# Designing a minibinder against a DUF4180 protein

The target is a DUF4180 domain-containing protein from a Spirochaetota bacterium, possibly a single domain of it.

Target sequence: MQFEKRDSPVGTVAVVTMLTNRIEDTGDFLDVLASGASDALVLKVEHLNPAFFDLKTGIAGDMLQKVSTYGKRLLIVGDFDDVESEALRDFIRESNRTGRGVFSNSLETGIAALR

Starting binder sequence: MSEEEELLEAAAMLMYKKAVAEGDIDPENDISEEEFAERFIGMAGAFFDPIDLLKTFSGADFKDDEEAKKFAKERREKLRKEKEEEEQ

Folding the sequences together gives this model.
């Protein structure tokens, strides 16, 4: 896997530019999170198994718990405007408000929102 | 369970109920409410203001923290009673 390092309000950011394999589960996510050696991790939504965004799986909660446990921040870049689930939209809005887990359609805007 | 955890649990239960009503979760075949809430509480103290989250998923606007805490306690009891009645 390949990273691009950047600066942000929360410290160093590892932007994932290439993954050999899509992140399929929480274990894969932890491997990526640990490999970045940074204060924040940036993924694109396509780097994740779509199940991560399916509330019925509970995986999003597990993922954010691991980010918190490791003292890091997370940004996911993708198109979230078309999310039909009101529950997921509400979750995303509250996560964005905190700035610890940010979902944004823009890398630059997303990085600037990290807190 | 602390007051923060009670607030977070109430918010998680409301979020779960909303997801079920929208068809995003099938409570008979997918993750259970209890399992969903456990995962949510486990992450949430680091990421969310419990009262703001409760406002979002309840649609309620609380005048102070004590009103939110009372709401969460009453809501958890109501949801628990409803679940027991459905299982009978």
């Amino acid at each position: 896997m390949q990273f691009e390092k950047r600066d942000s309000p929360v410290g160093t950011v590892a932007v994932v530019t290439m993954l050999t394999n899509r992140i399929e589960d929480t274990g894969d996510f932890l491997d990526v999170l640990a490999s970045g050696a940074s204060d924040a991790l940036v993924l694109k939504v396509e780097h994740l198994n779509p199940a991560f965004f399916d509330l019925k799986t509970g995986i999003a909660g597990d993922m954010l718990q691991k980010v918190s446990t490791y003292g890091k921040r997370l940004l996911i870049v993708g198109d979230f405007d078309d999310v039909e689930s009101e529950a997921l939209r509400d979750f995303i809005r509250e996560s964005n408000r905190t700035g610890r887990g940010v979902f944004s359609n823009s890398l630059e805007t997303g990085i600037a929102a990290l807190r | 369970m602390s007051e923060e955890e009670e607030l977070l649990e109430a918010a998680a239960m409301l979020m779960y109920k909303k997801a079920v009503a929208e068809g995003d979760i099938d409570p008979e075949n997918d993750i259970s409410e209890e399992e969903f809430a456990e995962r949510f509480i486990g992450m949430a103290g680091a990421f969310f203001d419990p009262i703001d989250l409760l406002k979002t998923f309840s649609g309620a606007d609380f005048k102070d923290d004590e009103e939110a805490k009372k709401f969460a306690k009453e809501r958890r009891e109501k949801l628990r009673k409803e679940k027991e009645e459905e299982e009978q």

All structures and binding effects here are computed predictions, not laboratory measurements.

## Round 1

What happens when the binder takes both F36A and F57Q?

The design ranks lower, and neither mutation is kept. In the parent sequence, F36 in helix 2 grazes target L55, and F57 in helix 3 rests against target A87 and D90. Without these rings the binder cannot be placed reliably, though either change could be responsible.

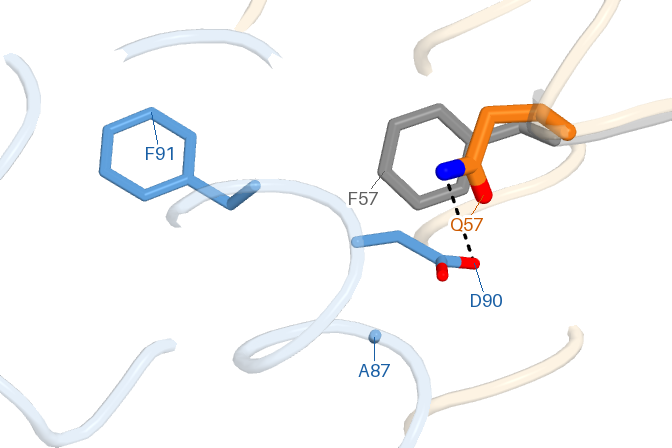
Binder F57Q near target A87, D90 and F91, with the old side chain gray, the new one orange and target residues blue. Only one of the repeated predictions is pictured each time, with dashes for its possible hydrogen bonds; a bond that most other predictions lack is treated as absent in the text.

## Round 2

How does F47I, in the binder's helix 2, affect the design?

Computed binding is about the same, so F47 stays. The phenylalanine contacts target L64, V67, S68 and R100, and its backbone hydrogen-bonds to T98. Isoleucine touches only L64 and T98, suggesting that the ring's wider reach is dispensable here.

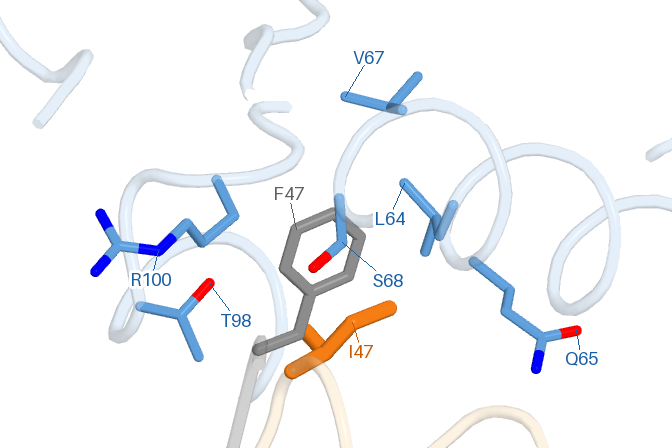
Binder F47I with target L64, V67, S68, T98 and R100.

## Round 3

What does E22R do in the binder's helix 1?

The calculation disfavors it, and E22 remains. The glutamate sits close to the like-charged target E86, but it also hydrogen-bonds to the backbone of E86 and A87. Arginine cannot accept those bonds, which may explain why it yields no dependable model of the complex despite its complementary charge.

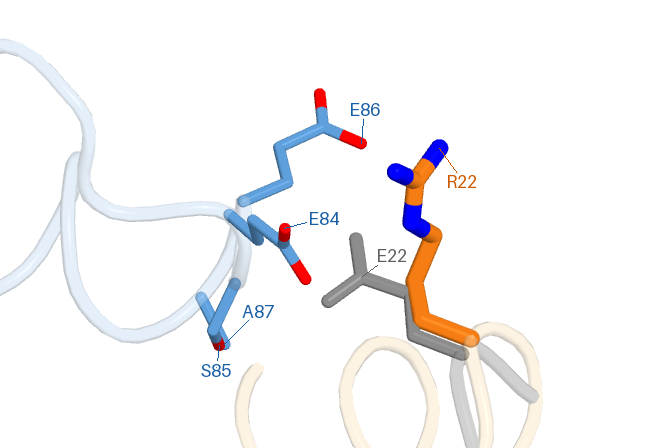
Binder E22R beside target S85, E86 and A87.

## Round 4

How does E22Y fare at the same binder position?

This mutation is inferior by the score and is dropped. The binder's placement becomes uncertain. Tyrosine removes the charge repulsion with target E86, but its bulky ring is probably a poor substitute for a carboxylate that grips the target's backbone.

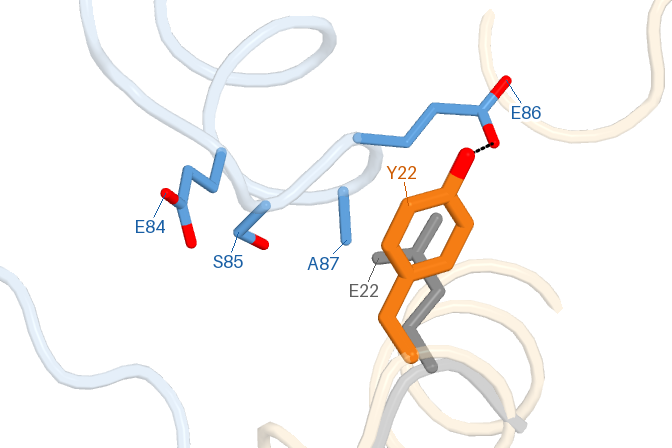
Binder E22Y beside target S85, E86 and A87.

## Round 5

What follows from adding a hydroxyl to the binder with F47Y?

The ranking is essentially unchanged, and the parent sequence stands. Tyrosine keeps phenylalanine's contacts with target L64 and R100, gives up V67, S68 and T98, and hydrogen-bonds to S95 and the backbone of G101. Meanwhile, binder K18 loses its salt bridge to target E86, so gains and losses may cancel.

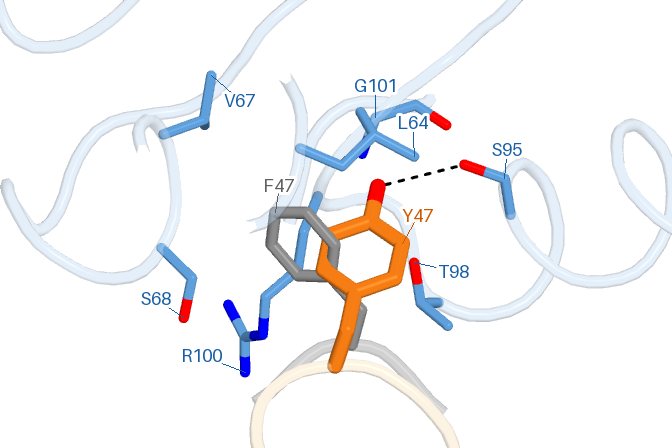
Binder F47Y with target L64, S95, R100 and G101.

## Round 6

What is the effect of M15F, in the binder's helix 1?

The modelled interaction gets stronger, and M15F enters the parent sequence. Both side chains lie against target L55, A87 and F91, but a rigid ring plausibly fills this nonpolar patch better than flexible methionine. Binder D24 also gains contact with target L55.

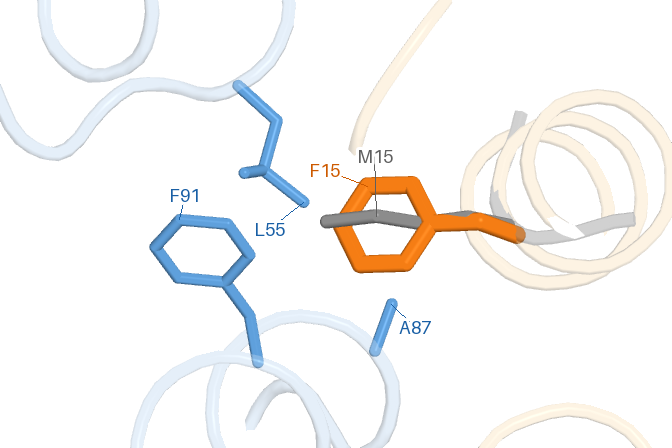
Binder M15F with target L55, A87 and F91.

## Round 7

How does the binder respond to F15L together with F48L?

It ranks lower, so both phenylalanines stay. F15 covers target L55, A87 and F91, while F48, in the loop after helix 2, meets target F91, E94, S95 and T98. The double mutant has no trustworthy docked position. The smaller leucines may leave the area around F91 underfilled, but their effects cannot be separated.

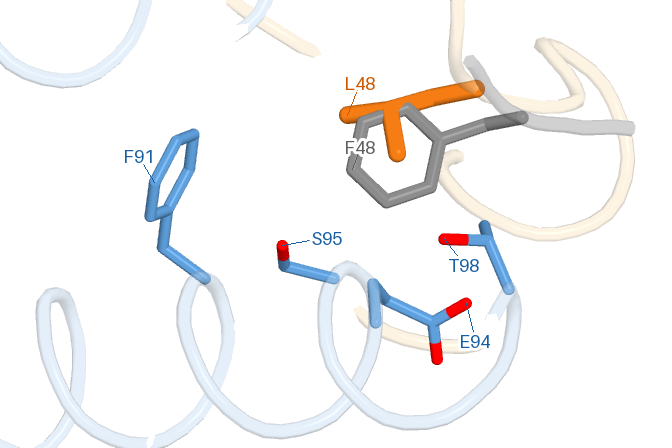
Binder F48L near target F91, E94, S95 and T98.

## Round 8

What comes of combining I31Q and G42L in the binder?

The pair is favored by the calculation, and both are carried forward. In the loop before helix 2, I31 leans on target K56, whereas Q31 hydrogen-bonds to that residue's backbone. In helix 2, the backbone bond from G42 to target Q65 gives way to a glancing contact from L42.

Elsewhere, binder R39 gains contact and a backbone hydrogen bond with target G58, binder T56 gains contact with target E94, and binder M43 loses target Q65. Glutamine may suit the exposed target backbone, and leucine may steady the helix, but neither can be credited alone.

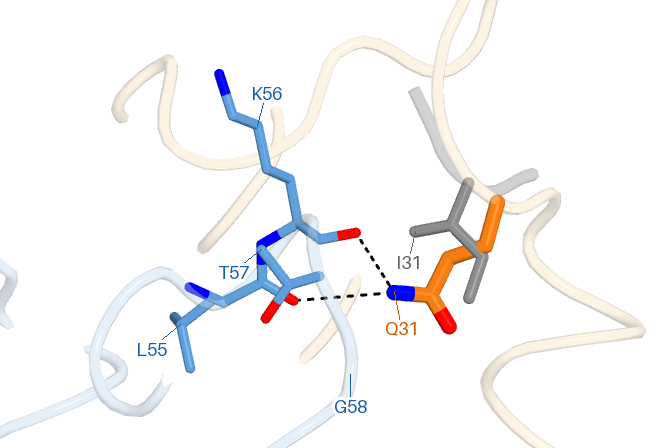
Binder I31Q with target K56 and its neighbors L55, T57 and G58.

## Round 9

What does F47I do in the current parent sequence?

Computed binding goes up sharply, and the mutation is adopted. F47 touches target L64, V67, S68 and R100, while I47 settles against L64 and Q65. The backbone hydrogen bond of binder A46 moves from target R100 to S68. Binder R39 gains a bond to the backbone of target T57, and binder I25 loses contact with target L55.

This same mutation made little difference in round 2, so its value appears to depend on the mutations adopted since. The smaller side chain may now let helix 2 seat more comfortably.

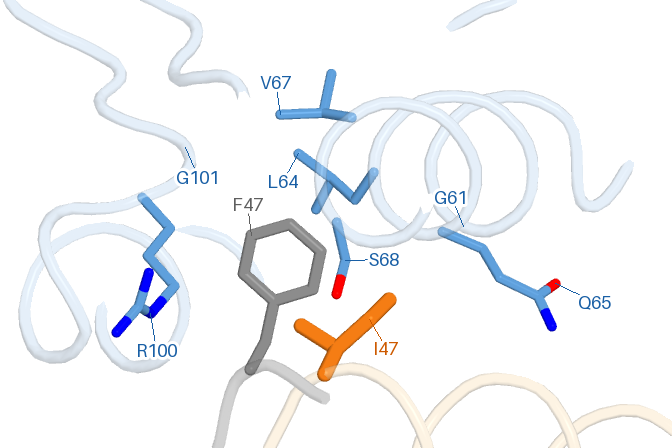
Binder F47I with target L64, Q65, V67, S68 and R100.

## Round 10

How does the binder fare with R39P and F48I?

It ranks far lower, and the pair is discarded. R39, in helix 2, hydrogen-bonds to the backbone of target T57, touches G58 and forms a salt bridge with D62. Proline contacts only L55 and may distort the helix. I48 retains phenylalanine's contacts with target F91 and S95, but not E94 or T98.

The binder also shifts. Its F36, F40 and L42 gain contacts, while F15, E22 and D24 lose contact with target F91, S85 and L55, respectively. Either mutation could drive this.

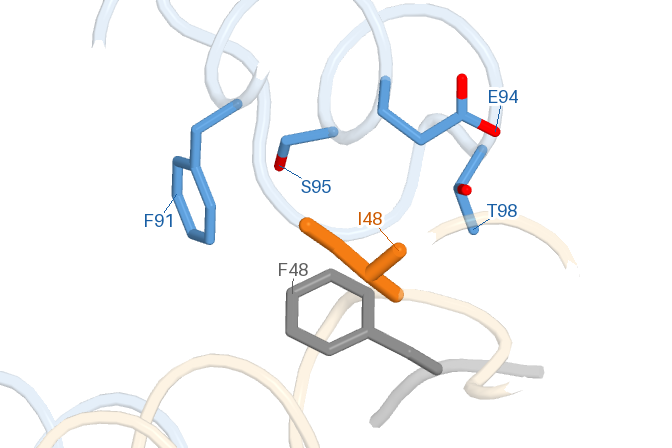
Binder F48I with target F91, E94, S95 and T98.

## Round 11

What does T56Q do in the binder's helix 3?

The modelled interaction gets weaker, so T56 is retained. Threonine nestles against target D90, R93 and E94 and hydrogen-bonds to E94. Glutamine touches only E94, without the bond, suggesting that a short polar side chain fits this charged helix face better.

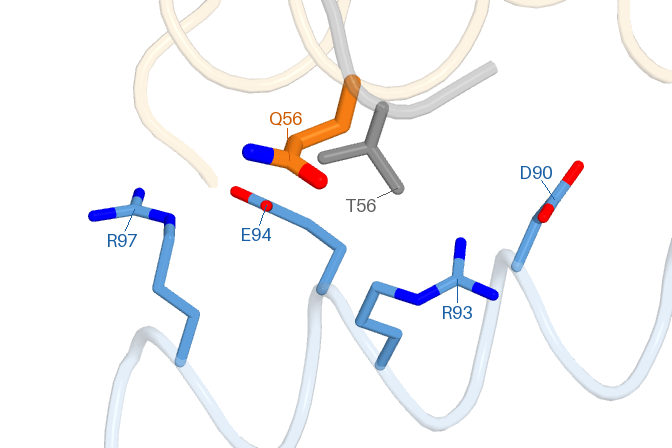
Binder T56Q with target D90, R93 and E94.

## Round 12

What happens with a small polar residue in the binder's helix 1, through E22T?

Computed binding goes down, and the mutation is set aside. E22 hydrogen-bonds to target S85 and the backbone of E86 and A87, whereas threonine only brushes these residues. Taken with the arginine and tyrosine results, this suggests that glutamate's reach and hydrogen bonds outweigh its repulsion from E86.

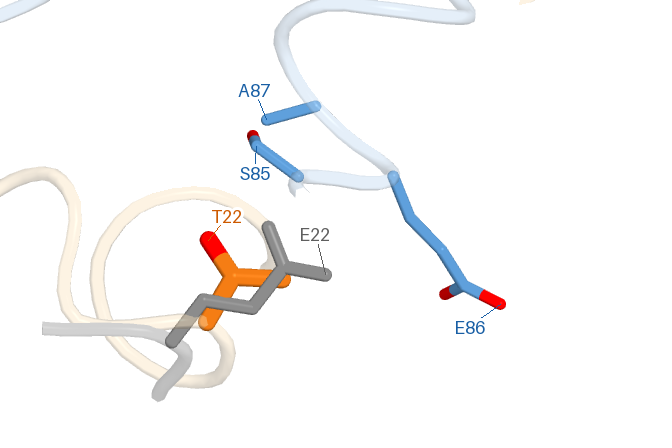
Binder E22T with target S85, E86 and A87.

## Round 13

How does K18P, in the binder's helix 1, compare with the parent sequence?

It is far inferior by the score and is not kept. K18 lies along target E86 and A87, forming salt bridges with E86 and D90. With proline, no reliable binding arrangement emerges. Both the lost charge and disruption of the helix are plausible causes.

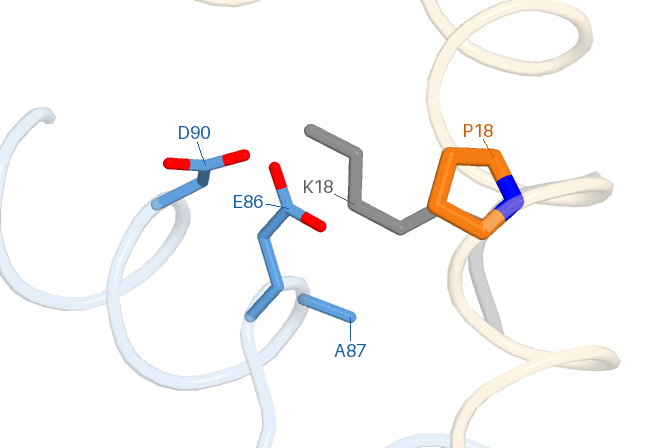
Binder K18P near target E86, A87 and D90.

## Round 14

What results from pairing D30N with M43Q in the binder?

The calculation strongly disfavors the pair, leaving the parent sequence unchanged. Loop residue 30 touches target K56 either way, although asparagine lacks the charge to attract it. In helix 2, Q43 keeps methionine's contact with target G61, adds Q65 and hydrogen-bonds to D62.

These added contacts do not explain the decline. Lost attraction or the cost of burying a polar amide might, but neither mutation is tested alone.

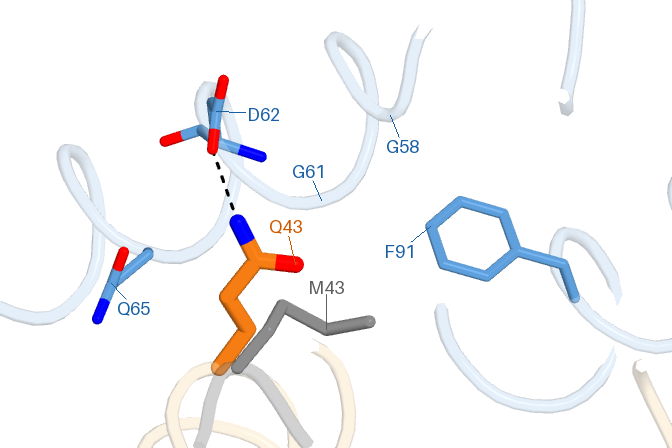
Binder M43Q with target G61, D62 and Q65.

## Round 15

What does a hydroxyl do in the binder's helix 1, with F15Y?

Computed binding goes down steeply, and F15 stays. Tyrosine touches the same target residues, L55, A87 and F91, so the contacts alone offer no explanation. Its hydroxyl may be stranded in a nonpolar patch without a hydrogen-bond partner.

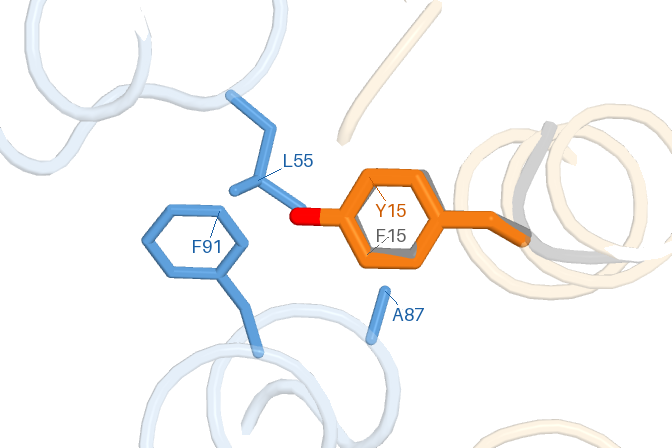
Binder F15Y with target L55, A87 and F91.

## Round 16

How does F48Y play out in the binder's loop after helix 2?

The modelled interaction gets much weaker, and the mutation is rejected. Tyrosine keeps contact with target E94, S95 and T98 but loses F91. Binder I47 also parts from target Q65, and binder T56 no longer rests against target E94. Accommodating the hydroxyl may displace the ring and disturb its neighbors.

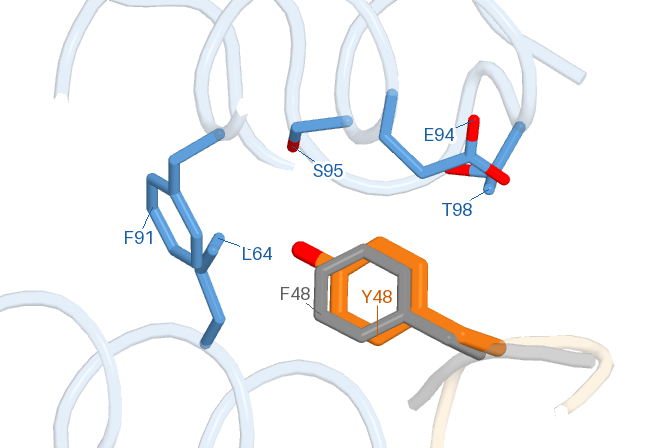
Binder F48Y with target F91, E94, S95 and T98.

## Round 17

What happens when the binder carries R39Q and F57N?

The design ranks far lower, and neither mutation is retained. Glutamine lacks the charge behind R39's salt bridge to target D62, and asparagine removes the ring that rests on target D90. The binder's position can no longer be predicted with confidence, and the cause cannot be assigned to one mutation.

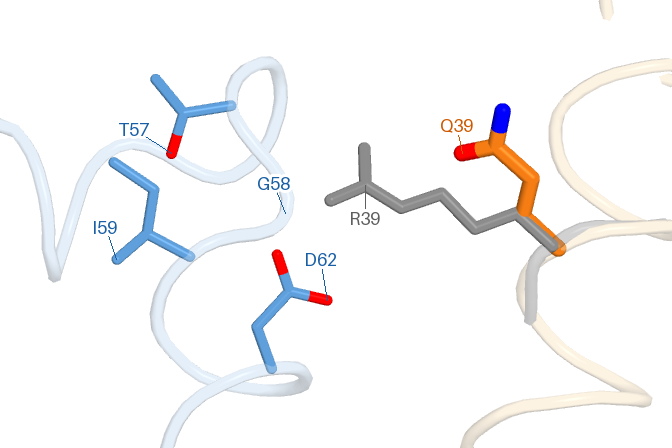
Binder R39Q, laid onto the earlier design's pose, near target T57, G58 and D62.

## What the predictions favor

The best design comes from round 9 and carries M15F, I31Q, G42L and F47I. It ranks far higher than the start, and its interface is predicted with confidence.

Final binder sequence: MSEEEELLEAAAMLFYKKAVAEGDIDPENDQSEEEFAERFILMAGAIFDPIDLLKTFSGADFKDDEEAKKFAKERREKLRKEKEEEEQ

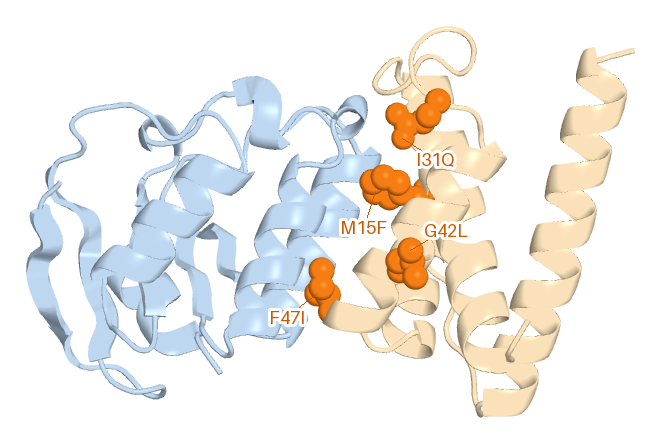
The final complex, with the target pale blue, the binder pale orange and side chains that differ from the start as orange spheres.

Around target L55, A87 and F91, the predictions favor nonpolar rings: phenylalanine at binder positions 15 and 48, where tyrosine is costly. Against target L64 and Q65, they favor compact isoleucine at binder 47, though its advantage appears only alongside F15, Q31 and L42.

The surrounding polar surface appears to need side chains of matching length and charge. Binder E22 bonds to target S85 and the adjoining backbone, binder K18 pairs with target E86 and D90, and binder T56 bonds to target E94. Binder Q31 and R39 engage the backbone of target K56 and T57, with R39 also reaching D62, although their support comes from paired mutations.

The calculations argue against replacing binder E22 merely to relieve charge repulsion, lengthening T56 to glutamine, or putting proline into the contacting helices. Designs with polar amides at binder 43 or 57 also rank lower, though each includes another mutation.